Interviewer: The surface this binder covers is a patch of strands and adjoining loops on a phospholipid scramblase from Mycenaceae, whose sequence here may be just one domain.

The target: MLNPYAMQGWQNPAGSSSSSSSSSTRPSIFGALPFPSPDTLLPTFFAFRFTSFSPSILNCTVLGPGAPARPYFRILTDAPLPGVSVFQNAQGQNVALVQWKRHPEAEIRGVTPRQRTAELVALAPDRSSRSMMLNDSGITFMPRDNFIWLHSTATQPELLGRITRGQTSVTLELTGEAIHLGLLEAAVVATFLLQCGRNID

The starting minibinder, 82 residues long: MTNEEAIELLDRYFGFEPGALQRAEEALVSGTPEEIEAARNLIYGFEAEVREAGPEAYPEEILIAQDNFFFLADVAIERADQ

Modelled complex:
Amino acid sequence: MLNPYAMQGWQNPAGSSSSSSSSSTRPSIFGALPFPSPDTLLPTFFAFRFTSFSPSILNCTVLGPGAPARPYFRILTDAPLPGVSVFQNAQGQNVALVQWKRHPEAEIRGVTPRQRTAELVALAPDRSSRSMMLNDSGITFMPRDNFIWLHSTATQPELLGRITRGQTSVTLELTGEAIHLGLLEAAVVATFLLQCGRNID
Amino acid sequence: MTNEEAIELLDRYFGFEPGALQRAEEALVSGTPEEIEAARNLIYGFEAEVREAGPEAYPEEILIAQDNFFFLADVAIERADQ
């Protein structure tokens, strides 16, 4: 497990590659998360790209899928409140915020109440993953290869998406099912927390 | 919309003195105790008027601006009270 950030969020691990000849096989006799192999066809993903950094993900635009790509969210930090990151949807409504205190707190309107970010995206005891528990569902985040993979927390975990970090952007890819389940806002906030470089524990 | 955009829209729509809502917000961040109290009273009074009139009194754009402003103003008041 690559965990260089015990007092900060973690980043996608550098490329540990693994080959698997299996293509549609559901992995895991032990209940481990079903990671697609690099050679396996992935489900259709809808890409949400954190971009237009000024100068970092702390102030950026999240563009959705399509041509031309449309803004889905805008992230603003310290404007106007020092130590606050605000997430606005395409309609201009505030949908989430993060308060950067000694122990940061986050709120996702209509999804999770205000709570510590350490509880919102809780690090597993073995530090191999983080989890986000929502009223009716949950998301497990696990770094593997060049991605952070998102899976459901149900008895039979299903792939929900993945996160990758580029030099000038961060990409969150979600399945249509994840979007249909209403997980977009939570995934956007989690991606921000994992990729902003600040301590979230 | 940004907080600045919401303030501009609300100033025009409600006829506040130019910059009144912005000065109130700034006072909550770095004002004297007297300035903080004045800002709190202005914001609570504004919120009370909006609640009394109800959401049907306003176009959707104004409702969004109100929500954006009060969402952050409530956090600012909470922090000033600590």

How do they meet?

Designer: Binder helix 4 lies across target Leu81, Asn94 and Leu97, while the binder's N-terminus and helix 2 reach nearby loops. All structures and outcomes here are computed, with no experiment behind them.

Interviewer: The first trial is E4V, in helix 1, where binder Glu4 has no steady target contact. Is binding tighter or looser?

Designer: Tighter, by prediction, so this becomes the incumbent, the design that further swaps build on. Binder Val4 has no steady contact either, though binder Asn3 gains a hydrogen bond to target Asn94. The benefit may be indirect.

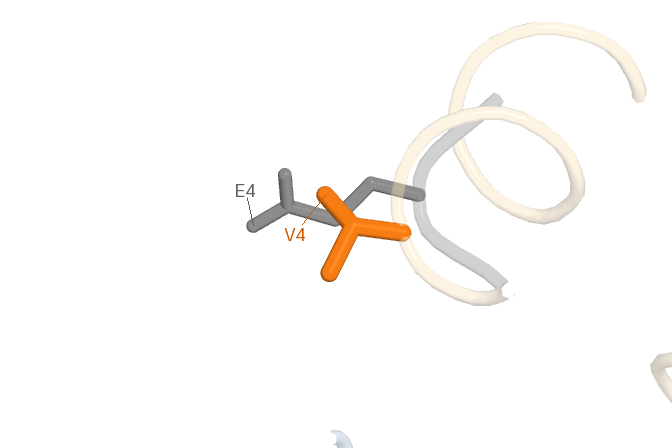
E4V, with the old side chain gray and the new orange; target residues, blue in close-ups, are too distant to draw here. Here and below, any dashes link polar atoms that lie close in one sampled model; the discussion ignores those that don't recur across predictions.

Interviewer: In helix 4, binder Arg79 hydrogen-bonds to the backbone of target Pro82. Is R79P an improvement or a liability?

Designer: A predicted liability, so the incumbent stays. The proline makes no lasting contact and, lacking a backbone NH, may distort the helix.

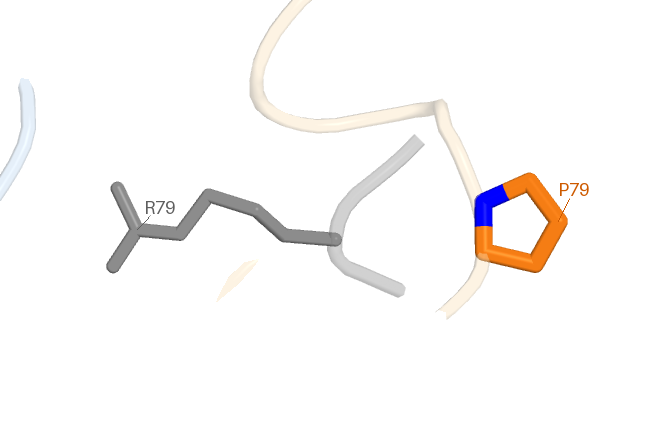
R79P, with the old binder laid onto the new pose and no target residue near enough to draw.

Interviewer: Binder Asn3, in helix 1, rests against target Pro80 and hydrogen-bonds to target Asn94 and the Ala79 backbone. Imagine N3Y: how would affinity compare?

Designer: It is predicted to be lower. Tyrosine keeps the Pro80 contact but neither hydrogen bond, probably because its ring cannot place polar atoms where the short amide does.

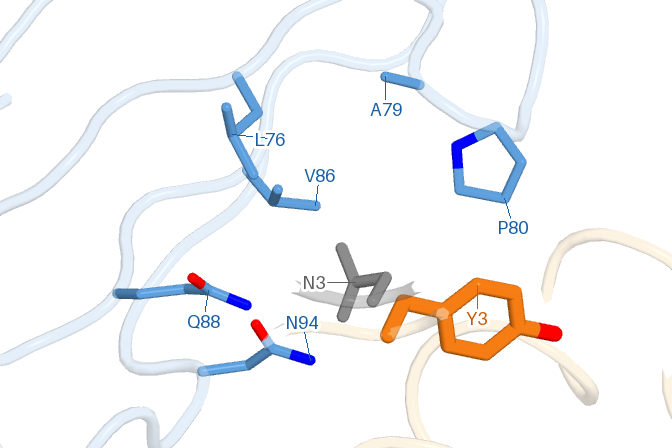
N3Y among target Ala79, Pro80, Gln88 and Asn94.

Interviewer: Back to binder Arg79 and its bond to target Pro82. Would you estimate that R79F improves, impairs or maintains binding?

Designer: It likely impairs it, according to the model. Phenylalanine only grazes target Gln99, so the swap seems to trade a hydrogen bond for a ring with nowhere to bury itself.

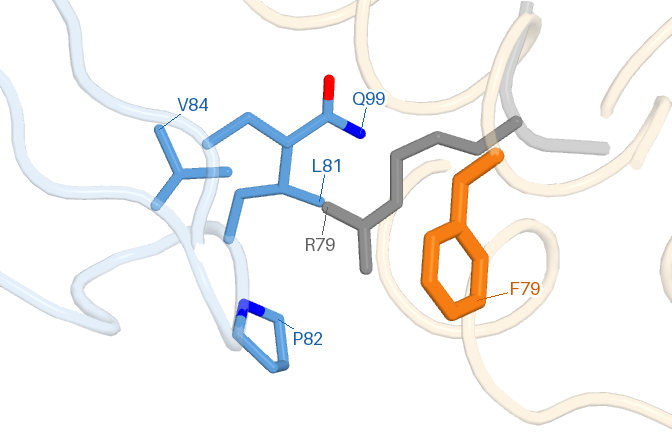
R79F beside target Leu81, Pro82, Val84 and Gln99.

Interviewer: In helix 2, binder Glu25 just brushes target Pro80. Does E25L bind more tightly or more loosely than the incumbent?

Designer: More tightly in the prediction, and it is carried forward. Leucine settles against Pro80, whose nonpolar ring presumably suits it better than a carboxylate. Binder Val4 now meets target Ala79 and Pro80, and binder Thr2 meets target Leu76.

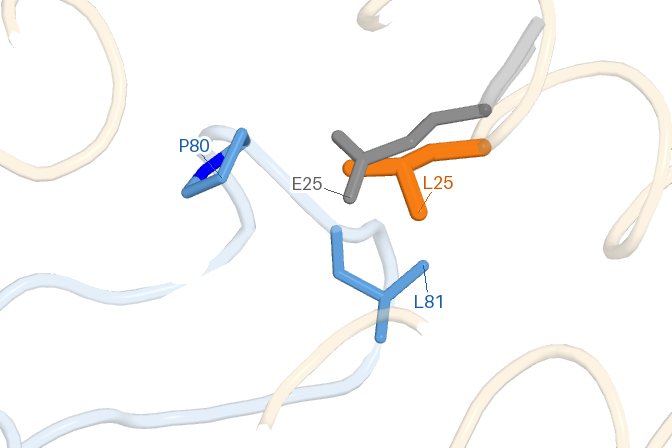
E25L beside target Pro80 and Leu81.

Interviewer: Binder Asn3 still touches target Pro80 and bonds to target Asn94. Does N3M help or hurt?

Designer: It hurts predicted binding badly. Methionine retains Pro80 but loses the Asn94 bond, and the backbone of binder Met1 lets go of target Gln88. The asparagine may help position the whole N-terminus.

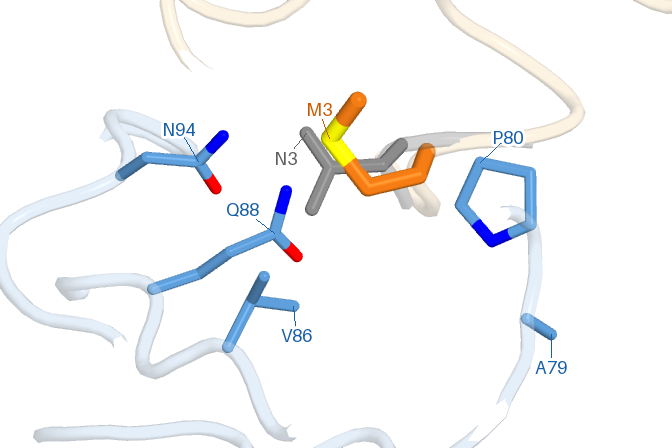
N3M among target Ala79, Pro80, Gln88 and Asn94.

Interviewer: Picture V4W and F71Y together. Binder Val4 touches target Ala79 and Pro80, while binder Phe71, in helix 4, lies on target Asn94, Leu97, Glu107 and Arg109. Where does affinity land?

Designer: Below the incumbent's, as modelled. Both new side chains keep those partners, and the tyrosine adds a hydrogen bond to Glu107, though binder Asn68 loses its packing against target Asn94. The contacts offer no clear explanation, and neither swap can be blamed alone.

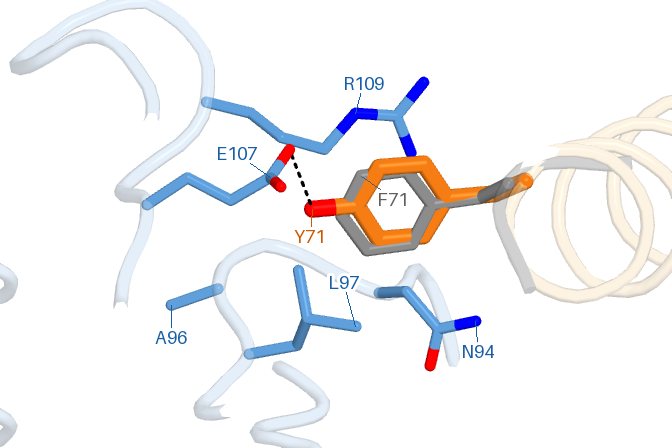
F71Y against target Asn94, Ala96, Leu97, Glu107 and Arg109.

Interviewer: What is your estimate for N3E, again replacing the asparagine that meets target Pro80 and Asn94?

Designer: It is expected to impair binding. Glutamate keeps both contacts and adds a hydrogen bond to target Gln88, but binder Met1 loses its own bond there, and binder Thr2 leaves target Leu76. The longer side chain may displace the N-terminus.

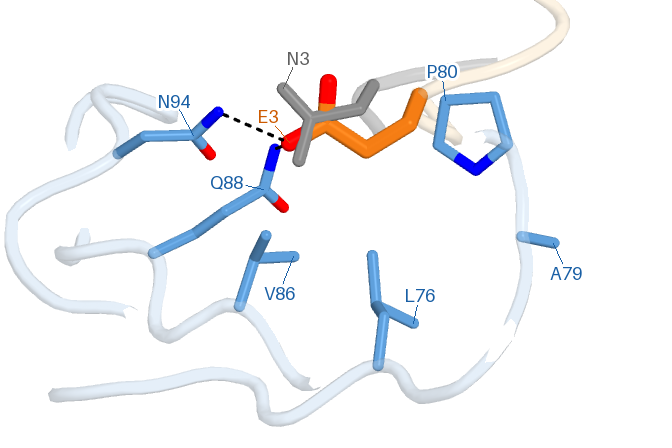
N3E among target Leu76, Pro80, Gln88 and Asn94.

Interviewer: V4E restores glutamate where binder Val4 now contacts target Ala79 and Pro80. Tighter or looser?

Designer: Looser, the model says, so valine stays. Glutamate only skims those two, and binder Leu25 loses Pro80 as well. A charge appears to sit poorly beside this nonpolar loop.

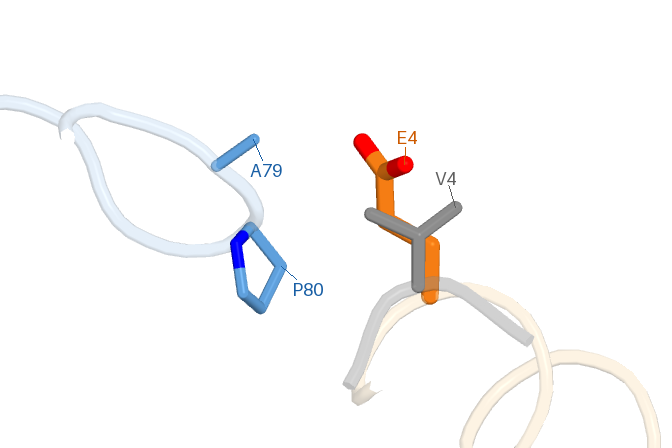
V4E beside target Ala79 and Pro80.

Interviewer: Binder Leu72, in helix 4, leans on target Pro80. Is L72T a gain or a liability?

Designer: A large predicted liability. Threonine touches target Leu81 instead, and binder Gln22 also loses Pro80. A shorter, more polar side chain probably cannot fill leucine's space.

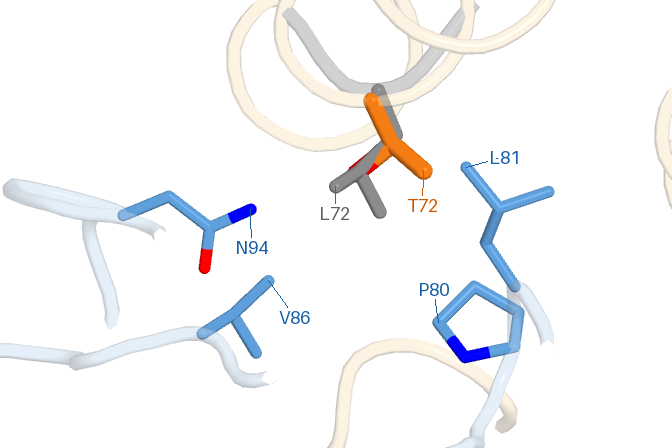
L72T among target Pro80, Leu81, Val86 and Asn94.

Interviewer: In this incumbent, binder Arg79 only grazes target Pro82, Gly83, Val84 and Gln99. How would a version with R79G compare?

Designer: Its computed affinity is roughly unchanged, and the incumbent stands. Glycine makes no steady contact, so arginine seems to add little here. The proline and phenylalanine penalties may owe something to those residues themselves, or to the earlier incumbent having a bond to lose.

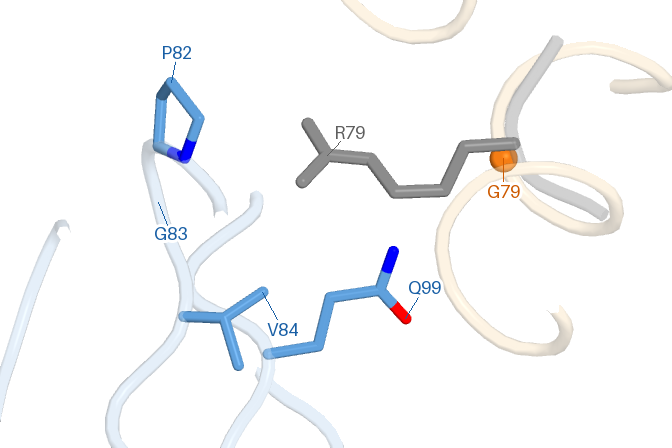
R79G near target Pro82, Gly83, Val84 and Gln99.

Interviewer: Binder Asn68, in helix 4, bonds to the backbones of target Gly92 and Asn94, and binder Phe71 covers target Asn94, Leu97, Glu107 and Arg109. Does N68D with F71W improve, impair or maintain binding?

Designer: It improves predicted binding, and both swaps enter the incumbent. Aspartate loses the Gly92 bond, keeps the one to the Asn94 backbone and touches target Gln93. Tryptophan extends the ring's coverage to target Val95 and Ala96, while binder Leu72 gains target Leu81 and Leu97. Broader packing is a plausible cause, but the trial does not separate the swaps.

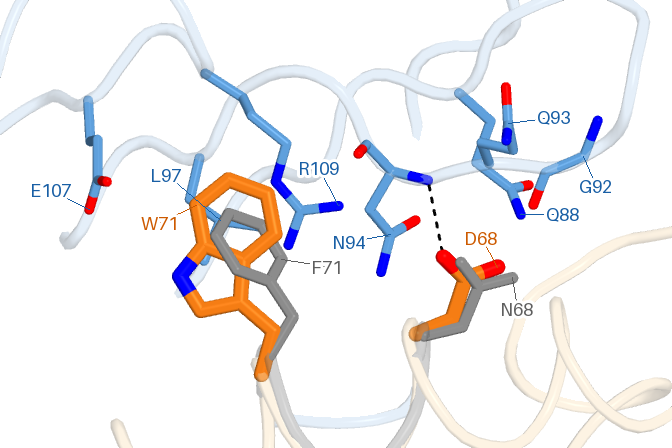
F71W and N68D with target Gly92, Gln93, Asn94, Leu97, Glu107 and Arg109.

Interviewer: Also in helix 4, binder Ile64 touches target Gln93, and binder Ala76 touches target Leu81. With I64V and A76R, is the hold tighter or looser?

Designer: Far looser, by prediction. The binder cannot be placed reliably, so there are no new contacts to read. Arginine might crowd Leu81 where alanine fits, but the valine could contribute too.

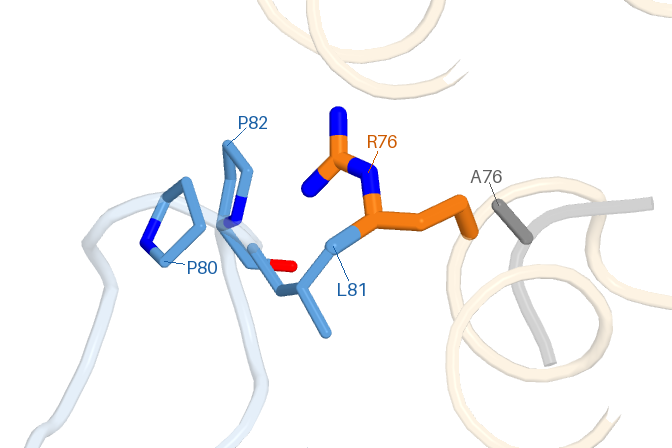
A76R near target Pro80, Leu81 and Pro82.

Interviewer: Now E26D, T32S and D68N. Binder Glu26, in helix 2, and Thr32, in a loop, lack steady contacts, while binder Asp68 meets target Gln93 and Asn94. Improvement or liability?

Designer: A predicted improvement, and all three are kept. Binder Asn68 regains the bond to target Gly92, binder Asp26 brushes target Pro80, and binder Ser32 finds no steady partner. An amide can donate a hydrogen bond to a backbone carbonyl, as a carboxylate cannot. That may explain the gain, though D68N is not tested alone.

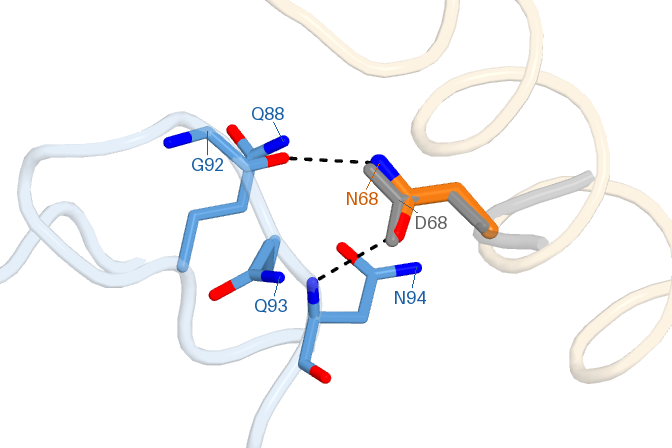
D68N beside target Gln88, Gly92, Gln93 and Asn94.

Interviewer: Imagine A48E with W71F. Binder Ala48, in helix 3, has no regular partner, while binder Trp71 spans target Asn94 through Leu97, plus Glu107 and Arg109. How does affinity compare?

Designer: Modelled affinity is lower. Phenylalanine gives up target Val95 and Ala96, and binder Leu72 loses target Leu81 and Leu97. The glutamate makes no steady contact, so the smaller ring is the likelier cause, although A48E cannot be excluded.

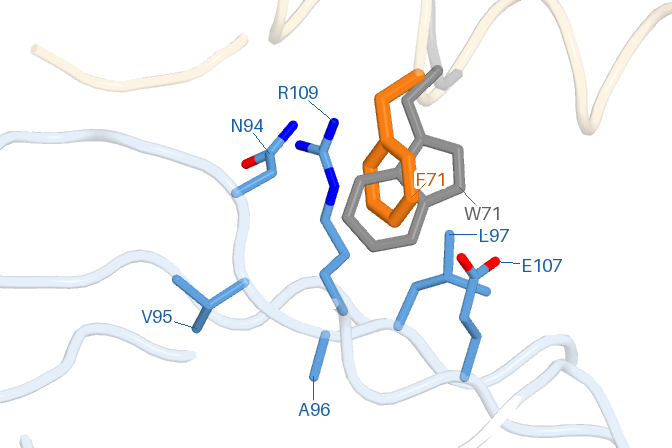
W71F against target Asn94, Val95, Ala96, Leu97, Glu107 and Arg109.

Interviewer: Binder Asn3 retains its contact with target Pro80 and its bond to target Asn94. Your estimate for N3W?

Designer: It is predicted to impair binding severely. Tryptophan touches Pro80 without bonding to Asn94, and binder Met1, Thr2 and Val4 each lose a contact. Its bulk probably pushes the N-terminus out of place.

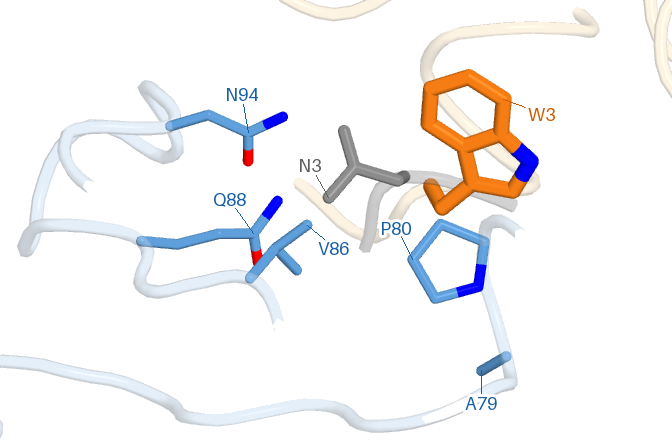
N3W among target Ala79, Pro80, Gln88 and Asn94.

Interviewer: Binder Ala20, in helix 2, has no steady target contact. Does A20R bind more tightly or more loosely?

Designer: Neither; it is expected to bind about as well, so alanine stays. Arginine does not engage the target either, which probably explains the indifference.

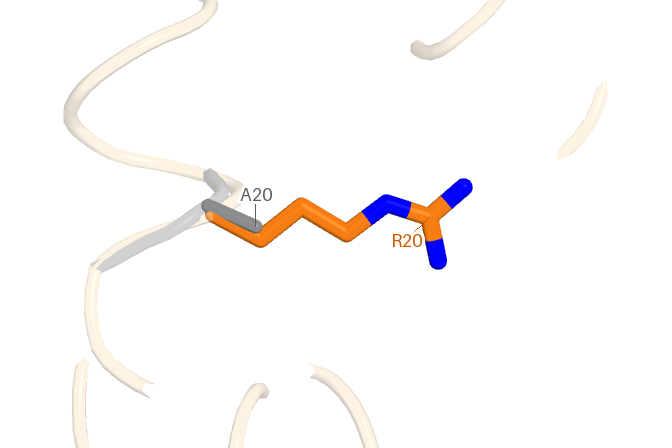
A20R, with no target residue close enough to draw.

Interviewer: Which design comes out best overall?

Designer: The one carrying E4V, E25L, E26D, T32S and F71W, with binder Asn68 restored. It is predicted to bind far better than the start, through a confidently modelled interface.

Its sequence: MTNVEAIELLDRYFGFEPGALQRALDALVSGSPEEIEAARNLIYGFEAEVREAGPEAYPEEILIAQDNFFWLADVAIERADQ

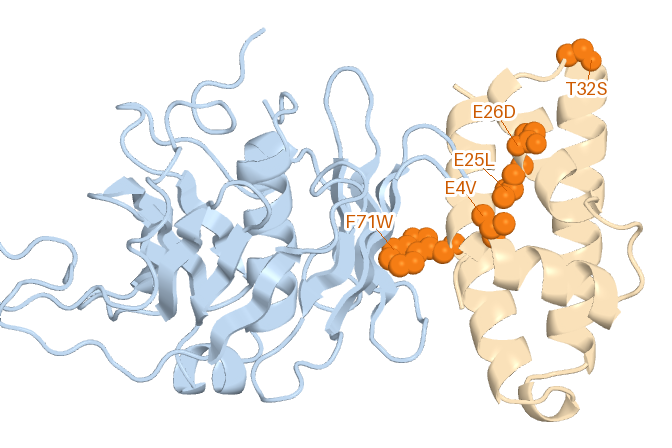
The final complex, with the target pale blue, the binder pale orange and side chains that differ from the start as orange spheres.

Interviewer: So what does this target want from a binder?

Designer: Around target Ala79, Pro80 and Leu81, the predictions favor nonpolar side chains: binder Val4, Leu25 and Leu72, and perhaps the small Ala76. Over the strands at target Leu97 and Glu107, they favor designs with a broad ring, binder Trp71, though that evidence comes from paired swaps.

Near target Asn94 they favor short amides. Binder Asn3 outperforms every replacement tried, and binder Asn68 bonds to the loop's backbone. Binder Asp67 and Glu78 form salt bridges with target Arg109 and Arg114 respectively, but no trial tests them.

The predictions argue against longer or bulkier residues at binder position 3, glutamate at 4 or 25, threonine at 72, and proline or phenylalanine at 79, even though glycine is tolerated there. They also warn against pairing I64V with A76R, and against trusting an extra hydrogen bond when neighbouring contacts are lost.